# Reading an antibody interface on a fungal A/B barrel protein

The target is a stress-response A/B barrel domain-containing protein from the fungal group Leotiomyceta, possibly one domain of a longer chain. The site spans helical surfaces, strands and the loops beside them. The binder is an antibody Fv, with each chain numbered sequentially.

Target sequence: MSSGYVKRTTLFKIPEKNIDLVLKQYEVLRKTAVKDGKPYIVSNVARRITNTSSPLSEGFTISSQSVFRSKEDHDFYDKECPAHAELKKVTGSVRTGIMTVVTEGEWPEPKL

Starting design: VH: QVQLQESGPGLVAPSQSLSITCTVSGFSLTQYDVNWVRQPPGKGLEWLGMIDYDGDTGYNSALKSRLSISKDNSKSQVFLKMNSLHTDDTARYYCARGLGAPGTYWGQGTTLTVSS VL: DIVLTQSPASLSASVGETVTITCRASGNVKIYLAWYQQKQGKSPQLLVYSTSNLEDGVPSRFSGSGSGTQYSLKINSLQPEDFGSYYCQHSYDDPWTFGGGTKLEIK

The predicted pose of the binder on its target:
């Protein structure tokens, strides 16, 4: 059974003047996201994209990477989590585009 | 170029159903949210509902029992369906990419008249 | 539902004047308040998002401000092309709502 960790990458197109607002809300997400009263997000990192002047970044300005123990926890994040709902209000107010991809793999990541 | 174009029946009888299609180009429905807004003649704007990039929907609470929004990402189409039409539903119907966020684009709108 | 009440409902002003349109929310909408302009016979156009951010291409004579339940759109040095209707809109809670509109007429 391939029931390894679930990894979610979300990229946002957010104007420069609004990036810090979004990154601040990711801090709130990390502090407040709970399932059954307990923290459940294994890892989240949200950062500015640095190659925004390149066409290769396609206008994306923020990258978020999250790790969950299971598909059940990812589905809770995606559909139920109140902290994620608050994040979506903030990102929805200032983003022009979004891309979300989900992969499976081991955690921690293999060392080189 | 980002474009949105609404297409609907124009004239419908009371108690019948409405189906309006928003055909989009220049962007992917998996990356952007689409909203529906209507405007009765000589009146203000009324939010009807939305479907987000992920397929989740939200609806105007007064109209929720009669509204359904769906999309086909591969065809670049968003659908508004409204049942049990009244003459009060006579309006210009718009779709918009986004709403209340930067880079909002509106279609030209399509007029629906509900009349016997 | 959060109700947005705009005032005034209509306004006449001369070119060169400064006008202010207000939007009062029945509940706190935080920063999630936008303003639209609609010229007669045209689709609405976004002017301001997130309370005070101007959409690209919008002249700097437009500005938005406010917090909580009280928001304003200010137009400095009114121009003939500013004639039309203005709407506020919140995107804080589901359902989203528009204000009732303000019709701006040039004297």
């Amino acid at each position: 059974m391939s029931s390894g960790y679930v990894k979610r990458t979300t990229l946002f197109k957010i104007p420069e003047k609004n990036i810090d607002l979004v990154l601040k809300q990711y801090e709130v997400l990390r502090k407040t996201a709970v399932k059954d009263g307990k923290p459940y997000i294994v890892s989240n990192v949200a950062r500015r994209i640095t190659n925004t002047s390149s066409p290769l970044s396609e206008g994306f300005t923020i990258s978020s990477q999250s790790v969950f123990r299971s598909k059940e926890d990812h589905d809770f994040y995606d559909k139920e989590c109140p902290a994620h709902a608050e994040l979506k209000k903030v990102t929805g107010s200032v983003r022009t585009g979004i891309m979300t991809v989900v992969t499976e793999g081991e955690w921690p990541e293999p060392k080189l | 170029q980002v474009q949105l174009q609404e297409s609907g029946p124009g004239l419908v009888a009371p108690s019948q159903s409405l189906s309006i299609t928003c055909t989009v180009s220049g962007f992917s429905l998996t990356q952007y949210d689409v909203n529906w807004v209507r405007q009765p003649p000589g009146k203000g704007l009324e939010w009807l509902g939305m479907i987000d990039y992920d397929g989740d929907t939200g609806y105007n609470s007064a109209l929720k029992s009669r509204l359904s929004i769906s999309k086909d990402n591969s065809k670049s189409q968003v659908f508004l369906k409204m049942n049990s039409l009244h003459t009060d539903d006579t309006a210009r119907y718009y779709c918009a990419r986004g709403l209340g966020a930067p880079g909002t684009y509106w279609g030209q709108g399509t007029t629906l008249t509900v009349s016997s | 539902d959060i109700v947005l009440t705009q005032s005034p409902a209509s306004l006449s002003a001369s070119v060169g004047e400064t006008v202010t349109i207000t939007c009062r929310a029945s509940g706190n909408v935080k920063i999630y308040l936008a303003w639209y302009q609609q010229k007669q016979g045209k689709s609405p156009q976004l002017l301001v998002y997130s309370t005070s951010n101007l959409e690209d291409g919008v002249p700097s004579r437009f500005s938005g401000s406010g917090s909580g339940t009280q928001y304003s759109l200010k137009i400095n040095s009114l121009q003939p092309e500013d004639f039309g209707s203005y709407y506020c809109q919140h995107s804080y809670d589901d359902p989203w709502t528009f204000g009732g509109g303000t019709k701006l007429e040039i004297k």

All structures and binding changes here are computed predictions, with no measurement to confirm them. Each candidate is built on the running best and compared with it.

## CDR-H1 and the light-chain loops

What happens with serine in place of heavy-chain Gln31 and valine in place of light-chain Trp96?

Result: The pair is expected to hurt badly. Gln31 packs against the target's Ile98 and shares a backbone hydrogen bond with it, while Trp96 makes no lasting target contact. The candidate has no reliable pose, and this comparison cannot separate the substitutions.

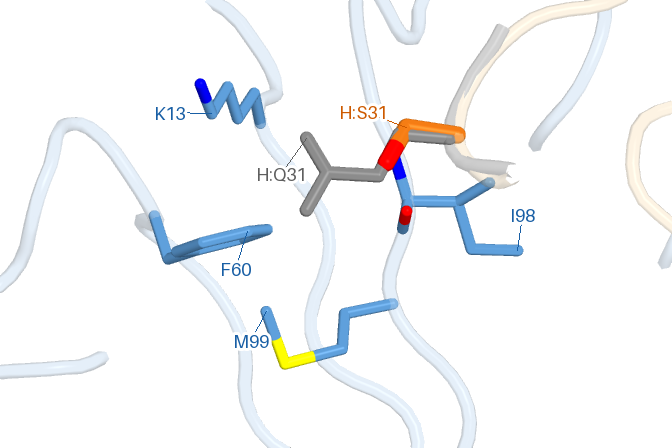
Serine in place of heavy-chain Gln31, overlaid on the earlier pose near target Ile98, with the old side chain gray, the new orange and target residues blue. Only one of the repeated predictions is pictured each time, with dashes for its possible hydrogen bonds; the discussion ignores those that don't recur across predictions.

How does proline in place of heavy-chain Tyr32 fare?

Result: It is expected to hurt greatly. Tyr32 rests on the target's Thr96 and Gly97, and with proline the complex becomes uncertain. Proline restricts the backbone and lacks an amide hydrogen, so it may distort CDR-H1.

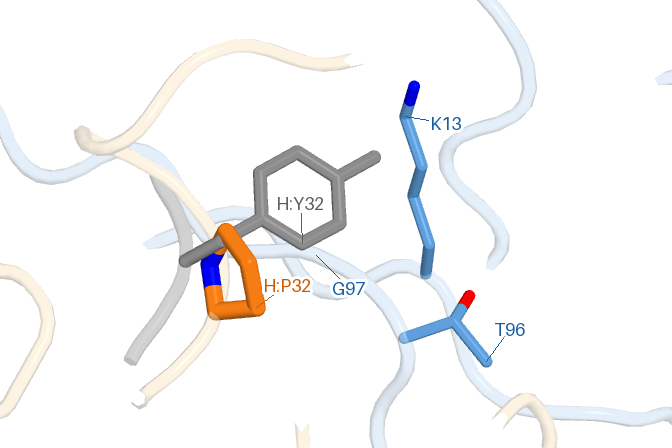
Proline in place of heavy-chain Tyr32, near target Thr96 and Gly97.

What about tryptophan in place of light-chain Ser50, in CDR-L2?

Result: This is expected to hurt severely. Ser50 hydrogen-bonds to the backbone of target Ser93, whereas tryptophan yields no dependable pose. Its broad, rigid ring may not fit against this helix.

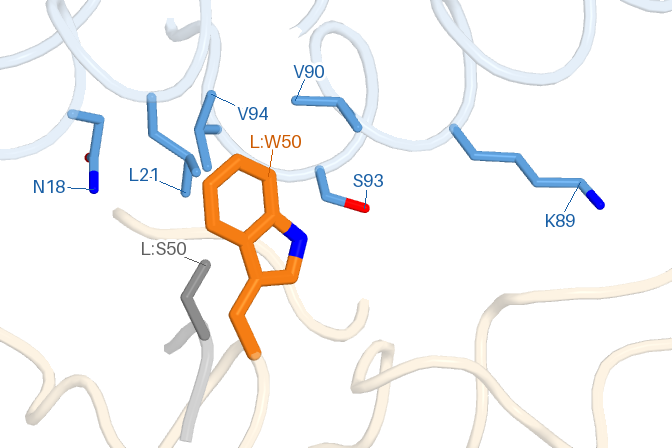
Tryptophan in place of light-chain Ser50, near target Leu21 and Ser93.

## CDR-H3 and the surrounding contacts

What comes of methionine in place of heavy-chain Ala101 and serine in place of heavy-chain Gly103?

Result: Together they are expected to hurt a great deal. Ala101 grazes the target from Gly92 to Arg95, and Gly103 brushes target Thr96. The candidate's placement is unresolved. Either larger side chain could crowd this close approach.

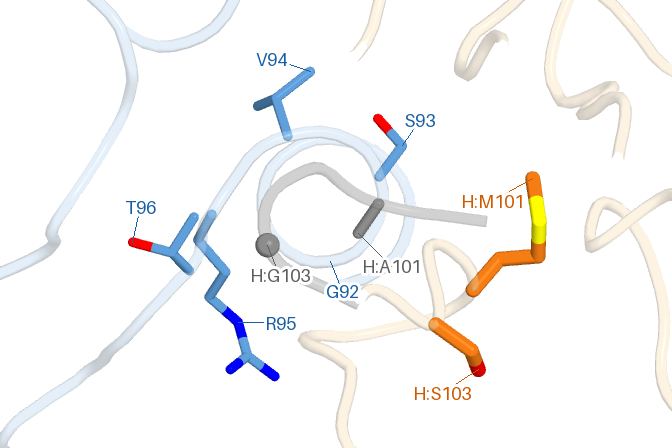
Methionine and serine in place of heavy-chain Ala101 and Gly103, overlaid on the earlier pose beside target Gly92 to Thr96.

How about phenylalanine in place of heavy-chain Thr30 and tryptophan in place of light-chain Tyr49?

Result: The combination is expected to hurt. Thr30 only skims target Ile98, while Tyr49, a framework residue, hydrogen-bonds to target Asn18. No trustworthy pose emerges, so either added bulk or the missing tyrosine hydroxyl could be responsible.

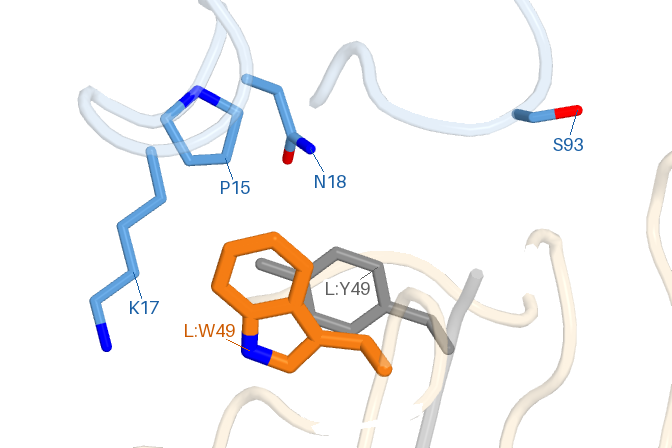
Tryptophan in place of light-chain Tyr49, near target Lys17 and Asn18.

What does lysine in place of light-chain Tyr92, in CDR-L3, do?

Result: It is expected to hurt. Tyrosine's packing on target Lys89 gives way to a backbone hydrogen bond, and placing two lysines together is plausibly unfavorable. Heavy-chain Gln31 also loses its hold on target Ile98. New contacts, from heavy-chain Tyr32 to the backbone of target Thr96 and from light-chain Ile31 to target Leu21, apparently do not compensate.

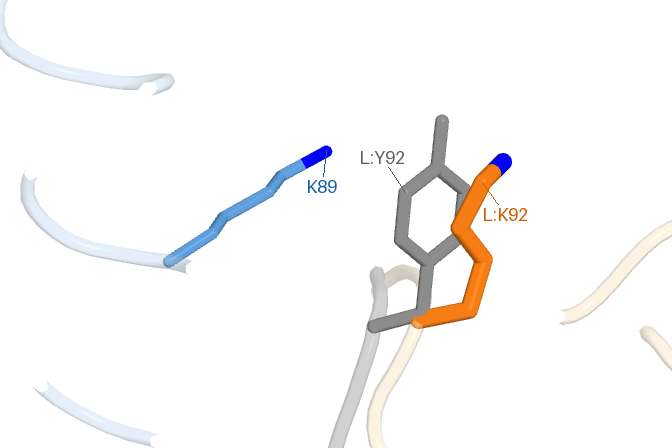
Lysine in place of light-chain Tyr92, beside target Lys89.

## The heavy chain around the target's Arg95 and Ile98

What follows from serine in place of heavy-chain Asp33?

Result: The change is expected to hurt sharply. Asp33 forms a salt bridge with target Arg95, which neutral serine cannot reproduce. The complex no longer settles convincingly, suggesting that this charge pair anchors it.

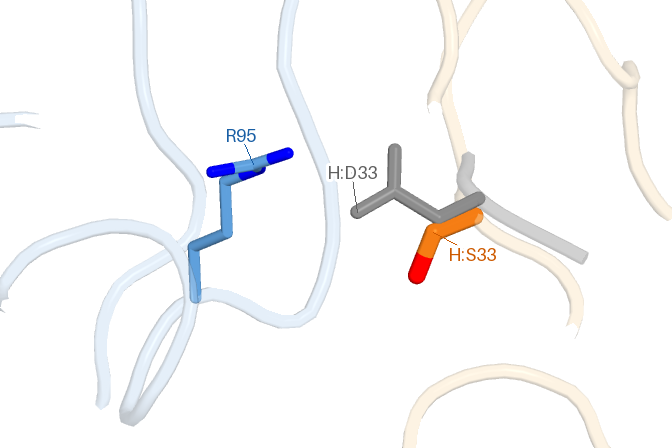
Serine in place of heavy-chain Asp33, beside target Arg95.

And valine in place of heavy-chain Pro102, in CDR-H3?

Result: Valine is expected to hurt considerably. Proline nestles against the target's Pro15, Val94 and Thr96, but valine gives no credible pose. The two are similar in size, so the ring's shape and backbone restraint probably matter.

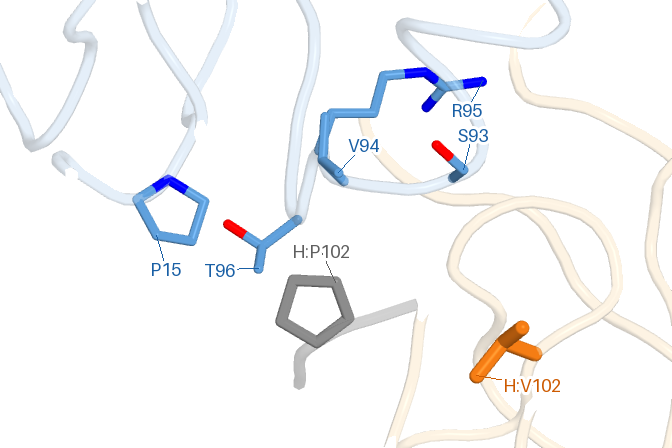
Valine in place of heavy-chain Pro102, overlaid on the earlier pose near target Pro15, Val94 and Thr96.

How does arginine in place of heavy-chain Tyr53, in CDR-H2, turn out?

Result: It is expected to hurt badly. The tyrosine lies against the target's Arg95 and Ile98, and the candidate cannot be placed with confidence. Arginine removes the aromatic ring and may also repel Arg95.

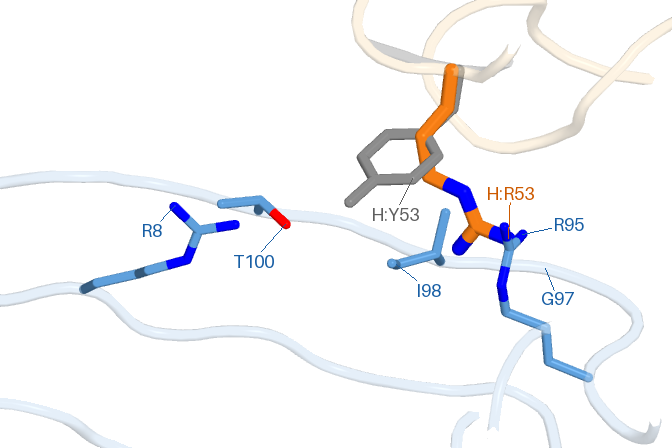
Arginine in place of heavy-chain Tyr53, overlaid on the earlier pose near target Arg95 and Ile98.

What about glutamate in place of heavy-chain Gln31?

Result: This substitution is expected to hurt greatly. Glutamine's backbone bond and packing with target Ile98 give way to an uncertain pose. Glutamate has nearly the same shape, so the likely problem is its charge beside a hydrophobic residue.

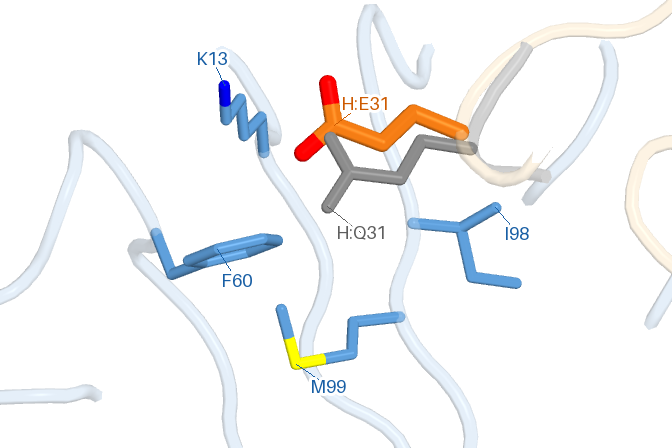
Glutamate in place of heavy-chain Gln31, near target Phe60 and Ile98.

What happens with valine in place of heavy-chain Tyr32?

Result: Valine is expected to help, and this candidate becomes the running best. It only brushes the target's Thr96 and Gly97, where tyrosine packs, so the contacts do not explain the gain. The ring seems dispensable, and valine avoids proline's backbone constraints.

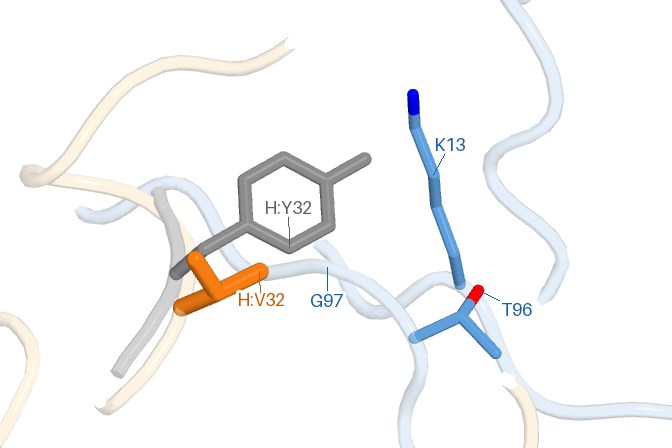
Valine in place of heavy-chain Tyr32, near target Thr96 and Gly97.

## CDR-L2 and the target's helices

How does arginine in place of light-chain Ser50 fare?

Result: It is expected to help and is carried forward. In the running best, serine makes only glancing contact with the target's Ser93 and Val94. Arginine packs against target Leu21 and Ser93 and hydrogen-bonds to the latter. Its flexible chain may reach along a surface that tryptophan cannot fit.

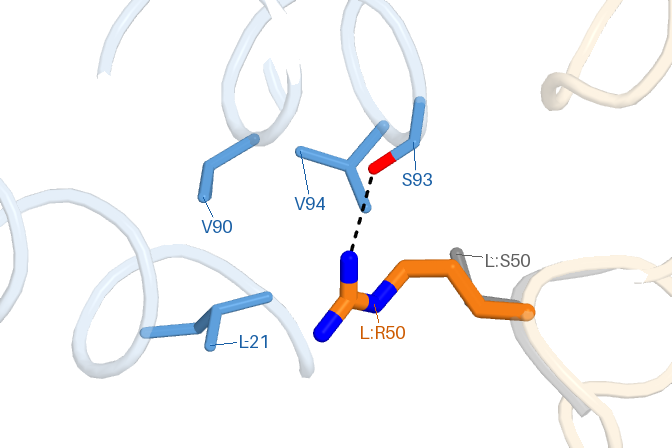
Arginine in place of light-chain Ser50, near target Leu21 and Ser93.

## The heavy-chain loops and their light-chain neighbors

What does isoleucine in place of heavy-chain Tyr53 do?

Result: Isoleucine is expected to hurt substantially. It keeps the packing on target Ile98 but loses that on target Arg95. Hydrophobicity alone seems insufficient, perhaps because a flat ring lies better against arginine.

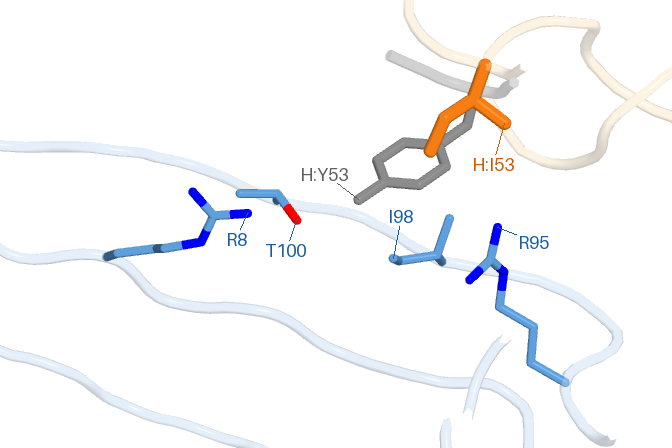
Isoleucine in place of heavy-chain Tyr53, near target Arg95 and Ile98.

What about serine in place of heavy-chain Gln31, on its own?

Result: Predicted binding is about unchanged, and glutamine stays. Serine loses the packing on target Ile98 but keeps the backbone hydrogen bond, which may be the more important contact. This casts suspicion on valine in place of light-chain Trp96 in the earlier pair, although the running best has since changed.

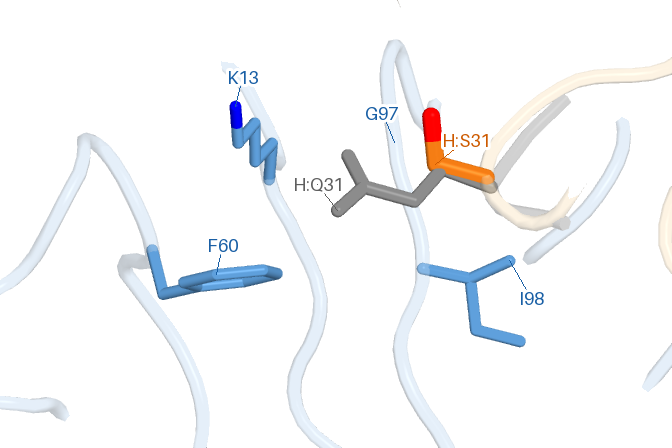
Serine in place of heavy-chain Gln31, near target Gly97 and Ile98.

What comes of serine in place of heavy-chain Thr104 and phenylalanine in place of light-chain Leu33?

Result: The pair is expected to help, and both join the running best. Neither position touches the target consistently, before or after. Elsewhere, heavy-chain Arg97 gains a hydrogen bond to the backbone of target Thr96, while light-chain Arg50 stops packing on target Ser93. The loops may be shifting, but neither substitution can be credited alone.

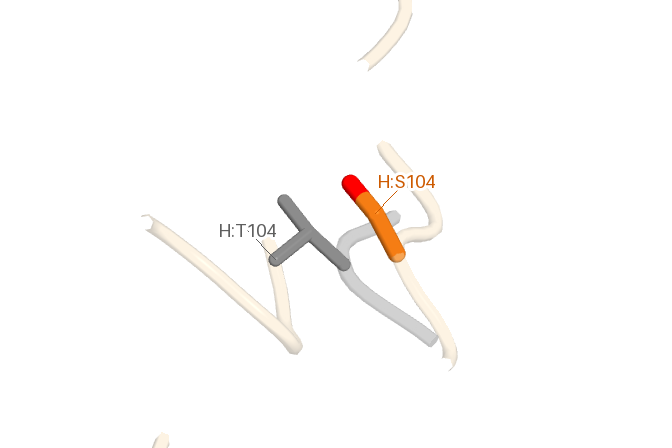
Serine in place of heavy-chain Thr104, with no target residue close enough to draw.

How about phenylalanine in place of heavy-chain Tyr53 and aspartate in place of light-chain Tyr92?

Result: These are expected to make little difference, so neither is kept. Phenylalanine preserves the packing on target Arg95 and Ile98. Aspartate trades packing on target Lys89 for a salt bridge, but light-chain Lys30 now sits near that same positive charge. Opposing effects could be cancelling.

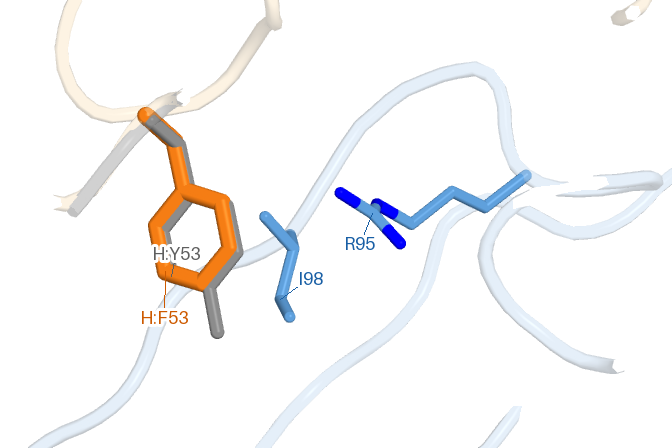
Phenylalanine in place of heavy-chain Tyr53, against target Arg95 and Ile98.

## The interface as a whole

The overall best has valine in place of heavy-chain Tyr32, serine in place of heavy-chain Thr104, phenylalanine in place of light-chain Leu33 and arginine in place of light-chain Ser50. Its modelled interface is confident, and its predicted binding is far better than the starting design's.

Final design: VH: QVQLQESGPGLVAPSQSLSITCTVSGFSLTQVDVNWVRQPPGKGLEWLGMIDYDGDTGYNSALKSRLSISKDNSKSQVFLKMNSLHTDDTARYYCARGLGAPGSYWGQGTTLTVSS VL: DIVLTQSPASLSASVGETVTITCRASGNVKIYFAWYQQKQGKSPQLLVYRTSNLEDGVPSRFSGSGSGTQYSLKINSLQPEDFGSYYCQHSYDDPWTFGGGTKLEIK

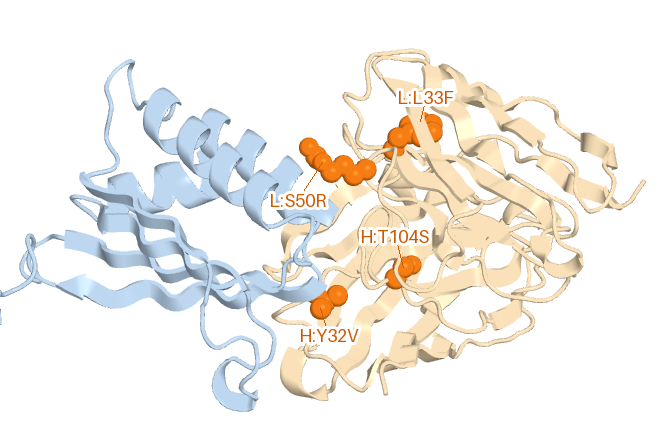
The whole final complex, with the target pale blue, the binder pale orange and the changed side chains as orange spheres.

On the heavy chain, the predictions favor acidic Asp33 and an aromatic ring at position 53, both meeting target Arg95. They also favor Pro102 with small neighbors, valine at 32, and a neutral residue at 31 that keeps the backbone bond to target Ile98.

On the light chain, they favor long, flexible Arg50 against the target's Leu21 and Ser93, and support keeping Tyr49 by target Asn18 and tyrosine, or possibly aspartate, at 92 beside target Lys89. Light-chain Phe33 and heavy-chain Ser104 are favored as a pair.

The predictions argue against positive charges facing the target's Arg95 or Lys89, glutamate at heavy-chain 31, proline at heavy-chain 32, isoleucine at heavy-chain 53 and tryptophan at light-chain 50.